# Designing a minibinder for a Flavobacterium DUF4252 protein

Our target is a DUF4252 domain-containing protein from Flavobacterium.

Here is its sequence: MKFLMIPFLMIFLISCNVRGQEDKLIRNFITSCKDKNIELATVREQYICENKDNVDKKTALDKFIEDGISSIREEIQSKDLSKLSIVKASNDIKVQKEFLETDFSKIFVLKEKQKILFYFLIENDKITAFNVLNKGGIKVFIKLCN

The site has two sides. One is largely helical, running from Lys57 through Phe64 to Glu75. The other is made of strands and loops, including Phe118, the stretch from Phe130 to Gly137, and Ile142.

We start from this 72-residue minibinder: SPAEERADKLTEKAEDIADNPPTSPEDRKAAEKVLRDLREAIAEGKRTGALSLNDIMALKYLETLVAIILAQ

Computed backbone of the complex, before any changes:
Amino acid sequence: MKFLMIPFLMIFLISCNVRGQEDKLIRNFITSCKDKNIELATVREQYICENKDNVDKKTALDKFIEDGISSIREEIQSKDLSKLSIVKASNDIKVQKEFLETDFSKIFVLKEKQKILFYFLIENDKITAFNVLNKGGIKVFIKLCN
Amino acid sequence: SPAEERADKLTEKAEDIADNPPTSPEDRKAAEKVLRDLREAIAEGKRTGALSLNDIMALKYLETLVAIILAQ
């Protein structure tokens, strides 16, 4: 009796433990947004991509990002974060159909049940967008950085 | 919906302003109207619930962008 079940079980365990860094990044971002004791600038510096524009434009964009974080904070303040789900667009054809994009590996949505709360674009371990413009039924990301 | 259609039209106008900043008094006056219309659409969208939070945040982005351009 030379066939062992151990190799088969190890394959299943490896498959079950794969988690995207982007899922963790978004969950930590949302958790930090909800915490009113964390300054908006601190959340921006930690989670949002860095603008390389001139000082005046960068200052305006940073304030703009912080106002967006404040709006997210207000939305999620009363929510149970454990009931929110993060879905990869690469795994959700309904989300894919909302975009003209062909690379969905960087696109994520935060849902409360069936309702999409926010759209996220993740690049280089940073959030580069957290909402979209709606242009005639097609979603286009509001890029926070250049 | 009518609120979503207005938001879409204002998005197009605001993006046009960003791509072609006003250089004449007439163009500045038109851009100032777009800024006021953005503010009205935001306020109405919040009050009536006709726009999602994403749509409200998108209009706020456009409002700020146009306001920066007009301040130059």

Its third helix lies across the site, while its first helix reaches the target's Lys135. None of these binders has been made or tested, so every structure and outcome is a prediction.

## The middle of the site and the edge at target Asn134

We begin with Met57Tyr, in helix 3. The methionine nestles among the target's Gly68, Ser71, Ile72, Phe118, Phe130 and Asn131. Next to the starting design, this candidate is predicted to bind worse. Tyrosine keeps only Asn131, probably because a rigid ring cannot follow the surface as a flexible chain does.

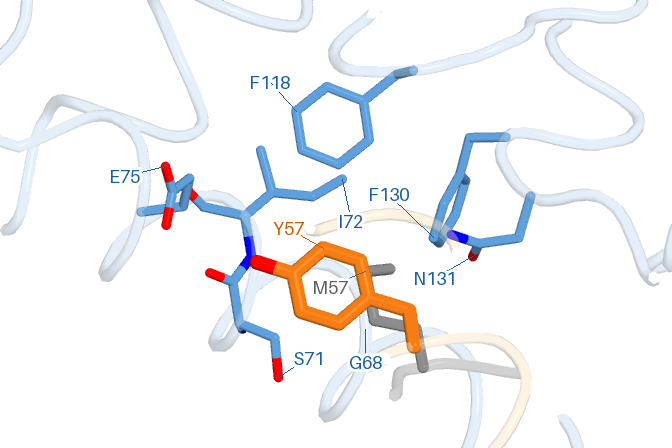
Met57Tyr near target Ser71, Ile72, Phe118 and Asn131, with the old side chain gray, the new one orange and target residues blue. Throughout, dashed lines are the polar contacts of just the one model drawn; the text goes by what most predictions agree on, which may be fewer bonds.

Now take Asp8Glu, in helix 1, where the aspartate just grazes the target's Asn134. Predicted binding is better than that of the starting design, and we carry Glu8 forward. The glutamate rests against Asn134, and the binder's Asp55 gains a hydrogen bond to that same residue. One extra methylene seems to supply the reach.

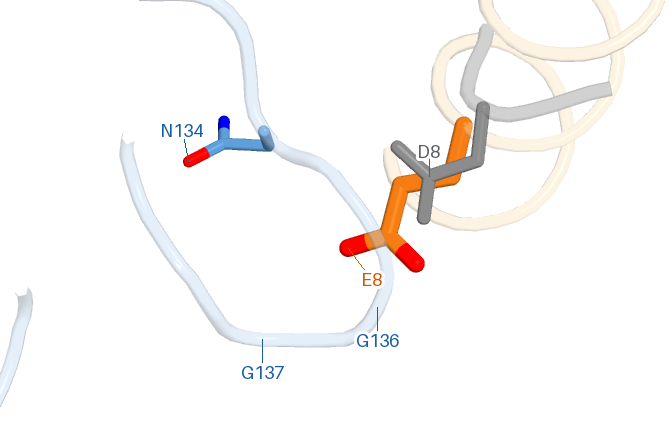
Asp8Glu beside target Asn134, Gly136 and Gly137.

Tyr61Val replaces a helix 3 ring that lies against the target's Phe64 and Ile142. Given this edit, we would expect greatly diminished binding. The candidate cannot be placed reliably on the target, which suggests that valine is too small to bridge those hydrophobic residues.

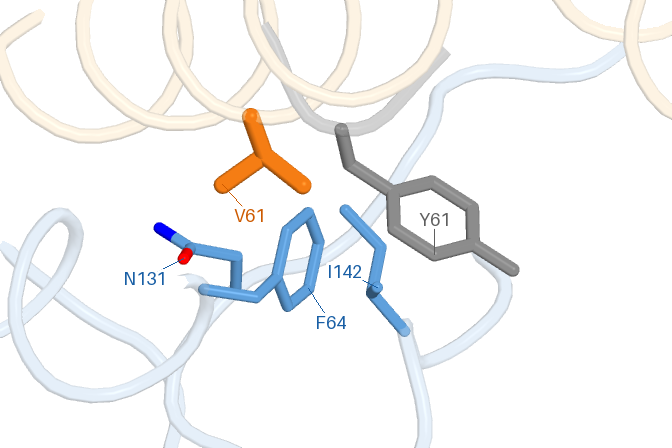
Tyr61Val with target Phe64, Asn131 and Ile142.

## Along the target's strands

Asn54Gln lengthens a helix 3 side chain that hydrogen-bonds to the backbone of the target's Val132. Next to the best design so far, it is predicted to bind about equally well, so Asn54 stays. Glutamine bonds instead to the target backbone at Ile116 and Leu117, leans on Tyr119, and uses its own backbone to bond with Asn131. The exchange appears roughly even.

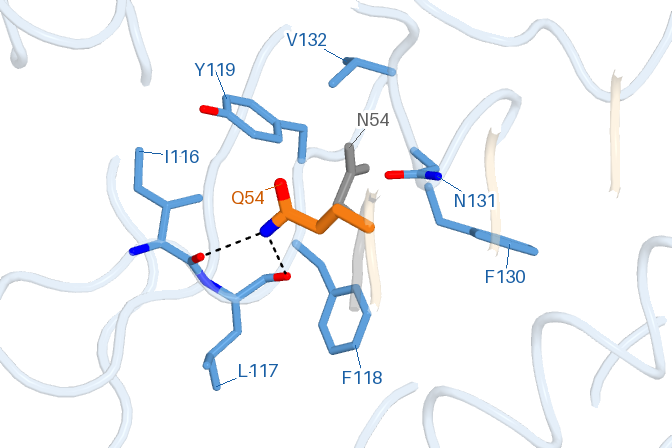
Asn54Gln among target Ile116, Leu117, Tyr119, Asn131 and Val132.

One residue along, Asp55Thr changes the binder's hydrogen-bond partner for target Asn134. Modelled binding is worse than that of the best design so far. Threonine finds no lasting contact, perhaps because its hydroxyl falls short of where the carboxylate reaches.

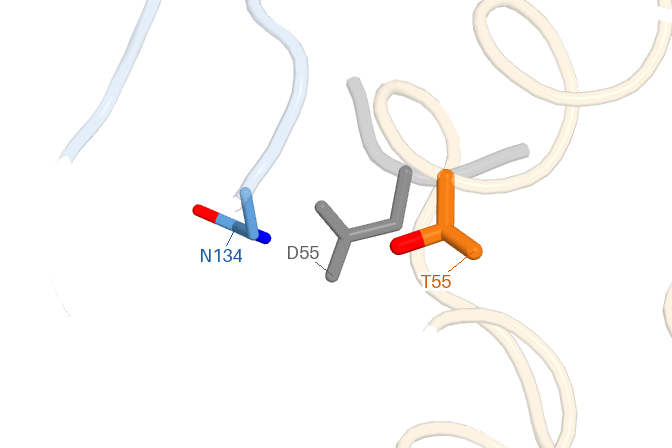
Asp55Thr and target Asn134.

Ala58Met enlarges a helix 3 residue that only brushes the target's Val132, Leu133 and Ile142. We would expect much weaker binding here. Methionine meets Leu133, but the binder's Leu62 loses its hold on that residue. The added bulk probably keeps the helix from seating closely.

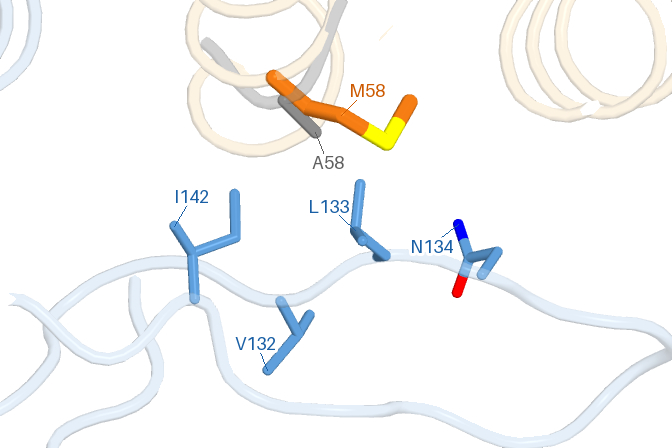
Ala58Met facing target Val132, Leu133 and Ile142.

Asp55Leu puts a hydrocarbon in place of the carboxylate that bonds to target Asn134. Compared with the best design so far, this candidate is predicted to bind far worse. Leucine has no stable partner, presumably because its side chain cannot hydrogen-bond. New contacts from binder Lys60 to target Phe64, and from binder Ile68 to target Lys57, do not compensate.

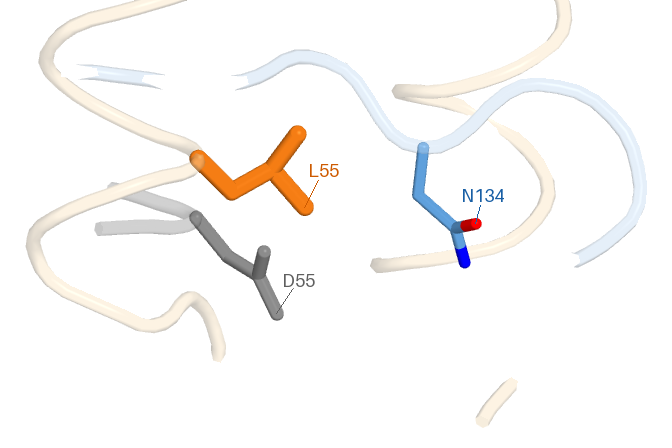
Asp55Leu and target Asn134.

What about Asp55Asn, which offers target Asn134 an amide in place of that carboxylate? Computed binding is far below that of the best design so far, and no dependable bound arrangement emerges. Asparagine has nearly the same shape and can hydrogen-bond, so the charge or the paired acceptor oxygens may be what counts.

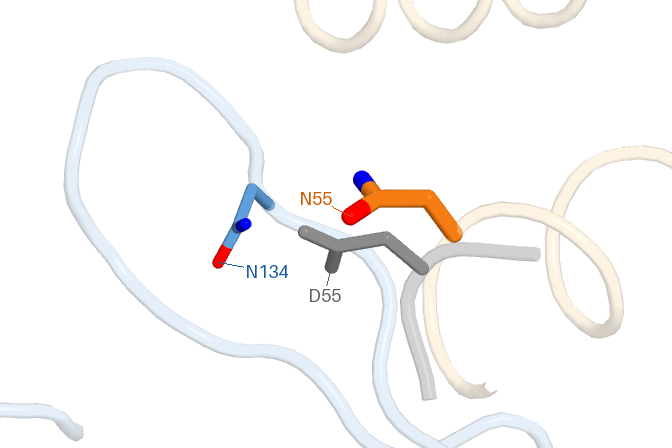
Asp55Asn and target Asn134.

## From target Glu75 across to Lys135

Leu53Val shortens a helix 3 residue resting on the target's Ser71, Glu75 and Phe118. We would expect essentially unaltered binding, and Leu53 stays. Valine gives up Ser71 but keeps Glu75 and Phe118, which seems to be enough.

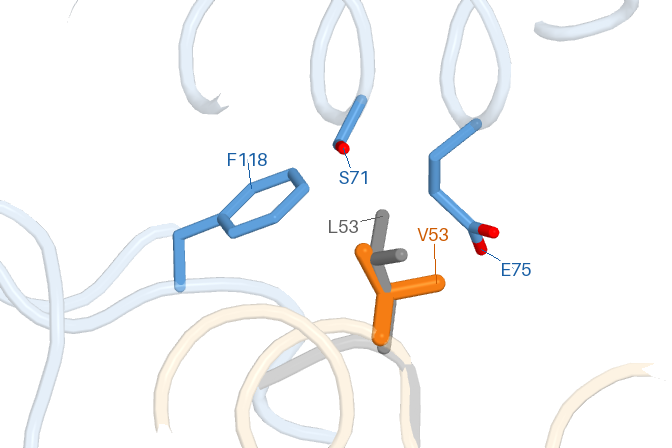
Leu53Val with target Ser71, Glu75 and Phe118.

Asp55His brings a polar ring to the position that bonds with target Asn134. Next to the best design so far, it is predicted to bind far worse. Histidine hardly meets Asn134, and although binder Thr64 picks up target Phe64, binder Leu62 loses target Leu133. The ring apparently cannot stand in for a carboxylate.

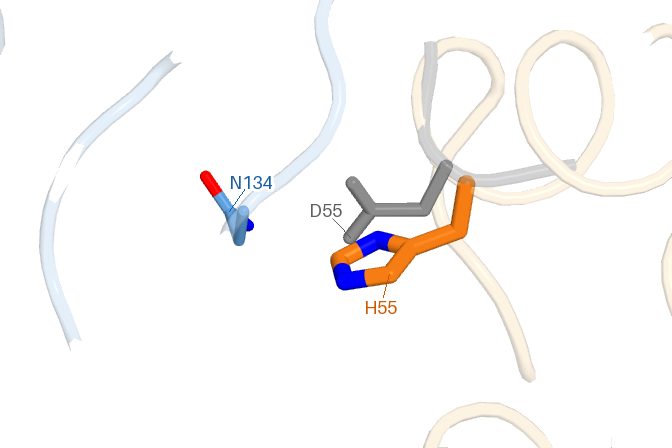
Asp55His and target Asn134.

Over in helix 1, Thr11Glu changes a residue sitting against the target's Leu133. Predicted binding is much worse than that of the best design so far. There is no trustworthy placement to inspect, but a longer, charged side chain is plausibly costly to bury against leucine.

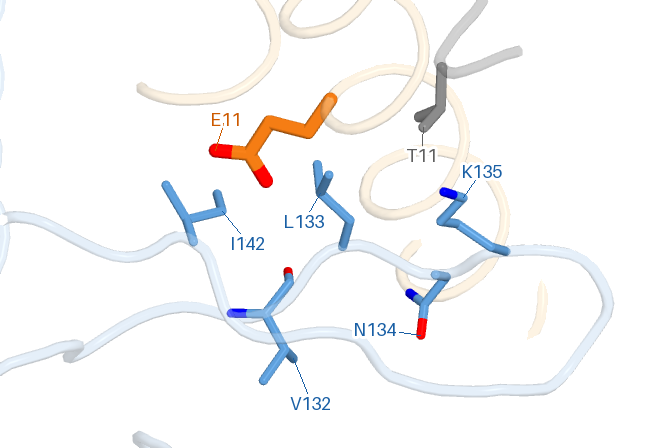
Thr11Glu, laid onto the earlier design's pose, near target Leu133, Asn134 and Lys135.

Ala58Lys introduces a long, positive side chain where alanine lightly meets the target's Val132, Leu133 and Ile142. Given this edit, we would expect sharply diminished binding. No convincing complex forms in the prediction. Since neutral methionine also does badly, size is the likely shared problem, and buried charge may add to it.

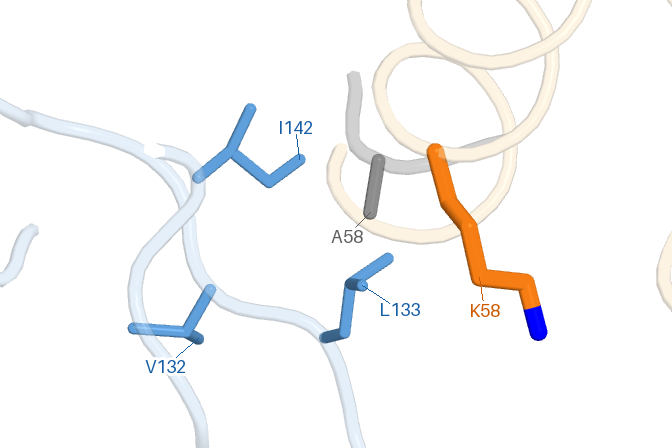
Ala58Lys facing target Val132, Leu133 and Ile142.

Glu8Lys reverses the charge of the residue resting on target Asn134. Against the best design so far, this candidate is predicted to bind worse. Lysine makes no persistent contact, though binder Ile68 gains one with target Lys57. Length alone seems insufficient, and the acidic tip probably matters too.

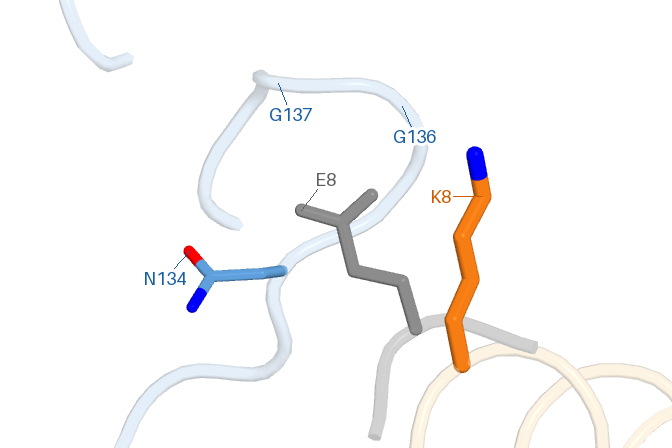
Glu8Lys beside target Asn134, Gly136 and Gly137.

Glu15Asp shortens a helix 1 residue that both lies along the target's Lys135 and forms a salt bridge with it. Modelled binding is on par with the best design so far, so we keep Glu15. Aspartate loses the packing but retains the salt bridge, suggesting that the charge pairing matters more.

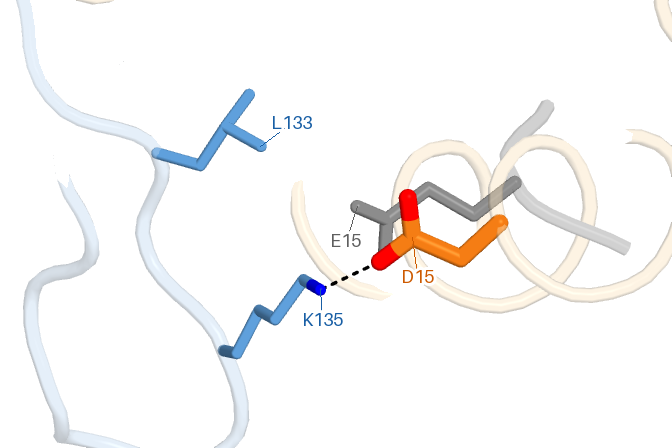
Glu15Asp with target Leu133 and Lys135.

## The two ends of the binder's third helix

Near the binder's C-terminus, Ile68Val trims a side chain that touches the target's Ala60. We would expect improved binding, and Val68 joins Glu8 in the best design so far. Valine settles on target Thr59, while binder Leu65 gains contact with target Lys57. Removing one carbon may let this end of the helix sit more snugly.

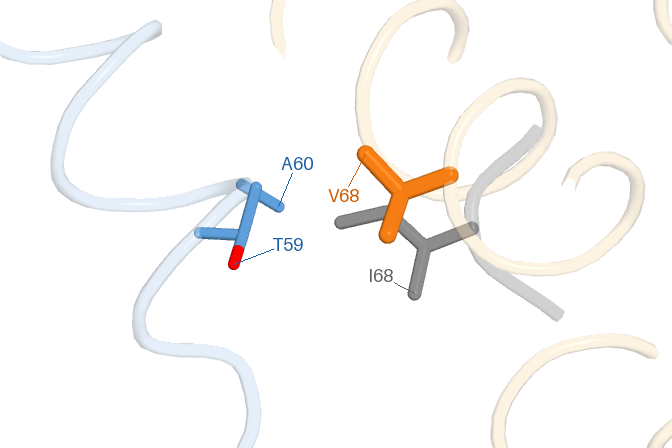
Ile68Val beside target Thr59 and Ala60.

With Val68 in place, we revisit Asn54Gln. The asparagine now hydrogen-bonds to the target's Asn131 as well as the Val132 backbone. Next to the best design so far, this candidate is predicted to bind far worse.

Glutamine makes the same contacts as before, with target Ile116, Leu117, Tyr119 and Asn131. Elsewhere, binder Glu8 trades its contact with target Asn134 for a hydrogen bond to the Gly136 backbone, and the binder's Thr64 and Leu65 lose target Lys63 and Lys57, respectively. Glutamine may shift the helix in a way that the earlier design tolerates but this fit does not. An edit's effect can depend on the rest of the sequence.

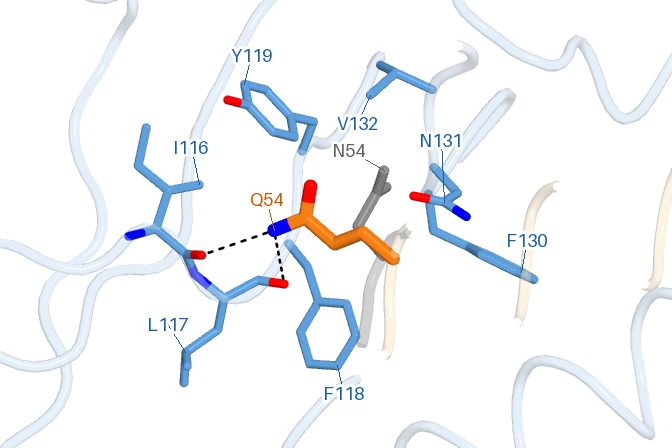
Asn54Gln with target Ile116, Leu117, Tyr119, Asn131 and Val132.

## The whole interface

The best design overall is Asp8Glu + Ile68Val. It has a confidently modelled interface and is predicted to bind far better than the starting design.

Here is its sequence: SPAEERAEKLTEKAEDIADNPPTSPEDRKAAEKVLRDLREAIAEGKRTGALSLNDIMALKYLETLVAVILAQ

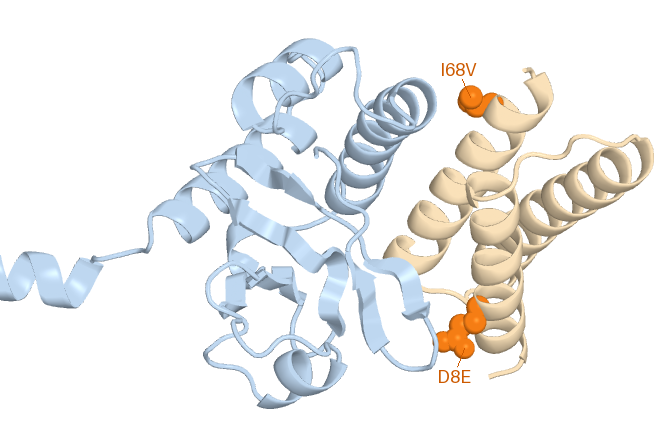
The whole complex, with the target pale blue, the binder pale orange and the side chains from Asp8Glu + Ile68Val as orange spheres.

So what does this target want? Along the binder's helix 3, the predictions favor a flexible methionine at 57, a large aromatic at 61 against target Phe64 and Ile142, and a small alanine at 58. Leucine and valine serve about equally at 53, while valine is preferred to isoleucine at 68. Binder Leu62 covers target Leu133, and binder Thr64 and Leu65 extend the packing toward target Ala60.

For the polar contacts, they favor binder Asn54 against target Asn131 and Val132, binder Asp55 and Glu8 around target Asn134, and either acidic residue at binder position 15 to pair with target Lys135. They argue against adding bulk at 58, putting tyrosine at 57, shrinking 61, placing a long charged side chain at 11, reversing the charge at 8, or giving up the carboxylate at 55.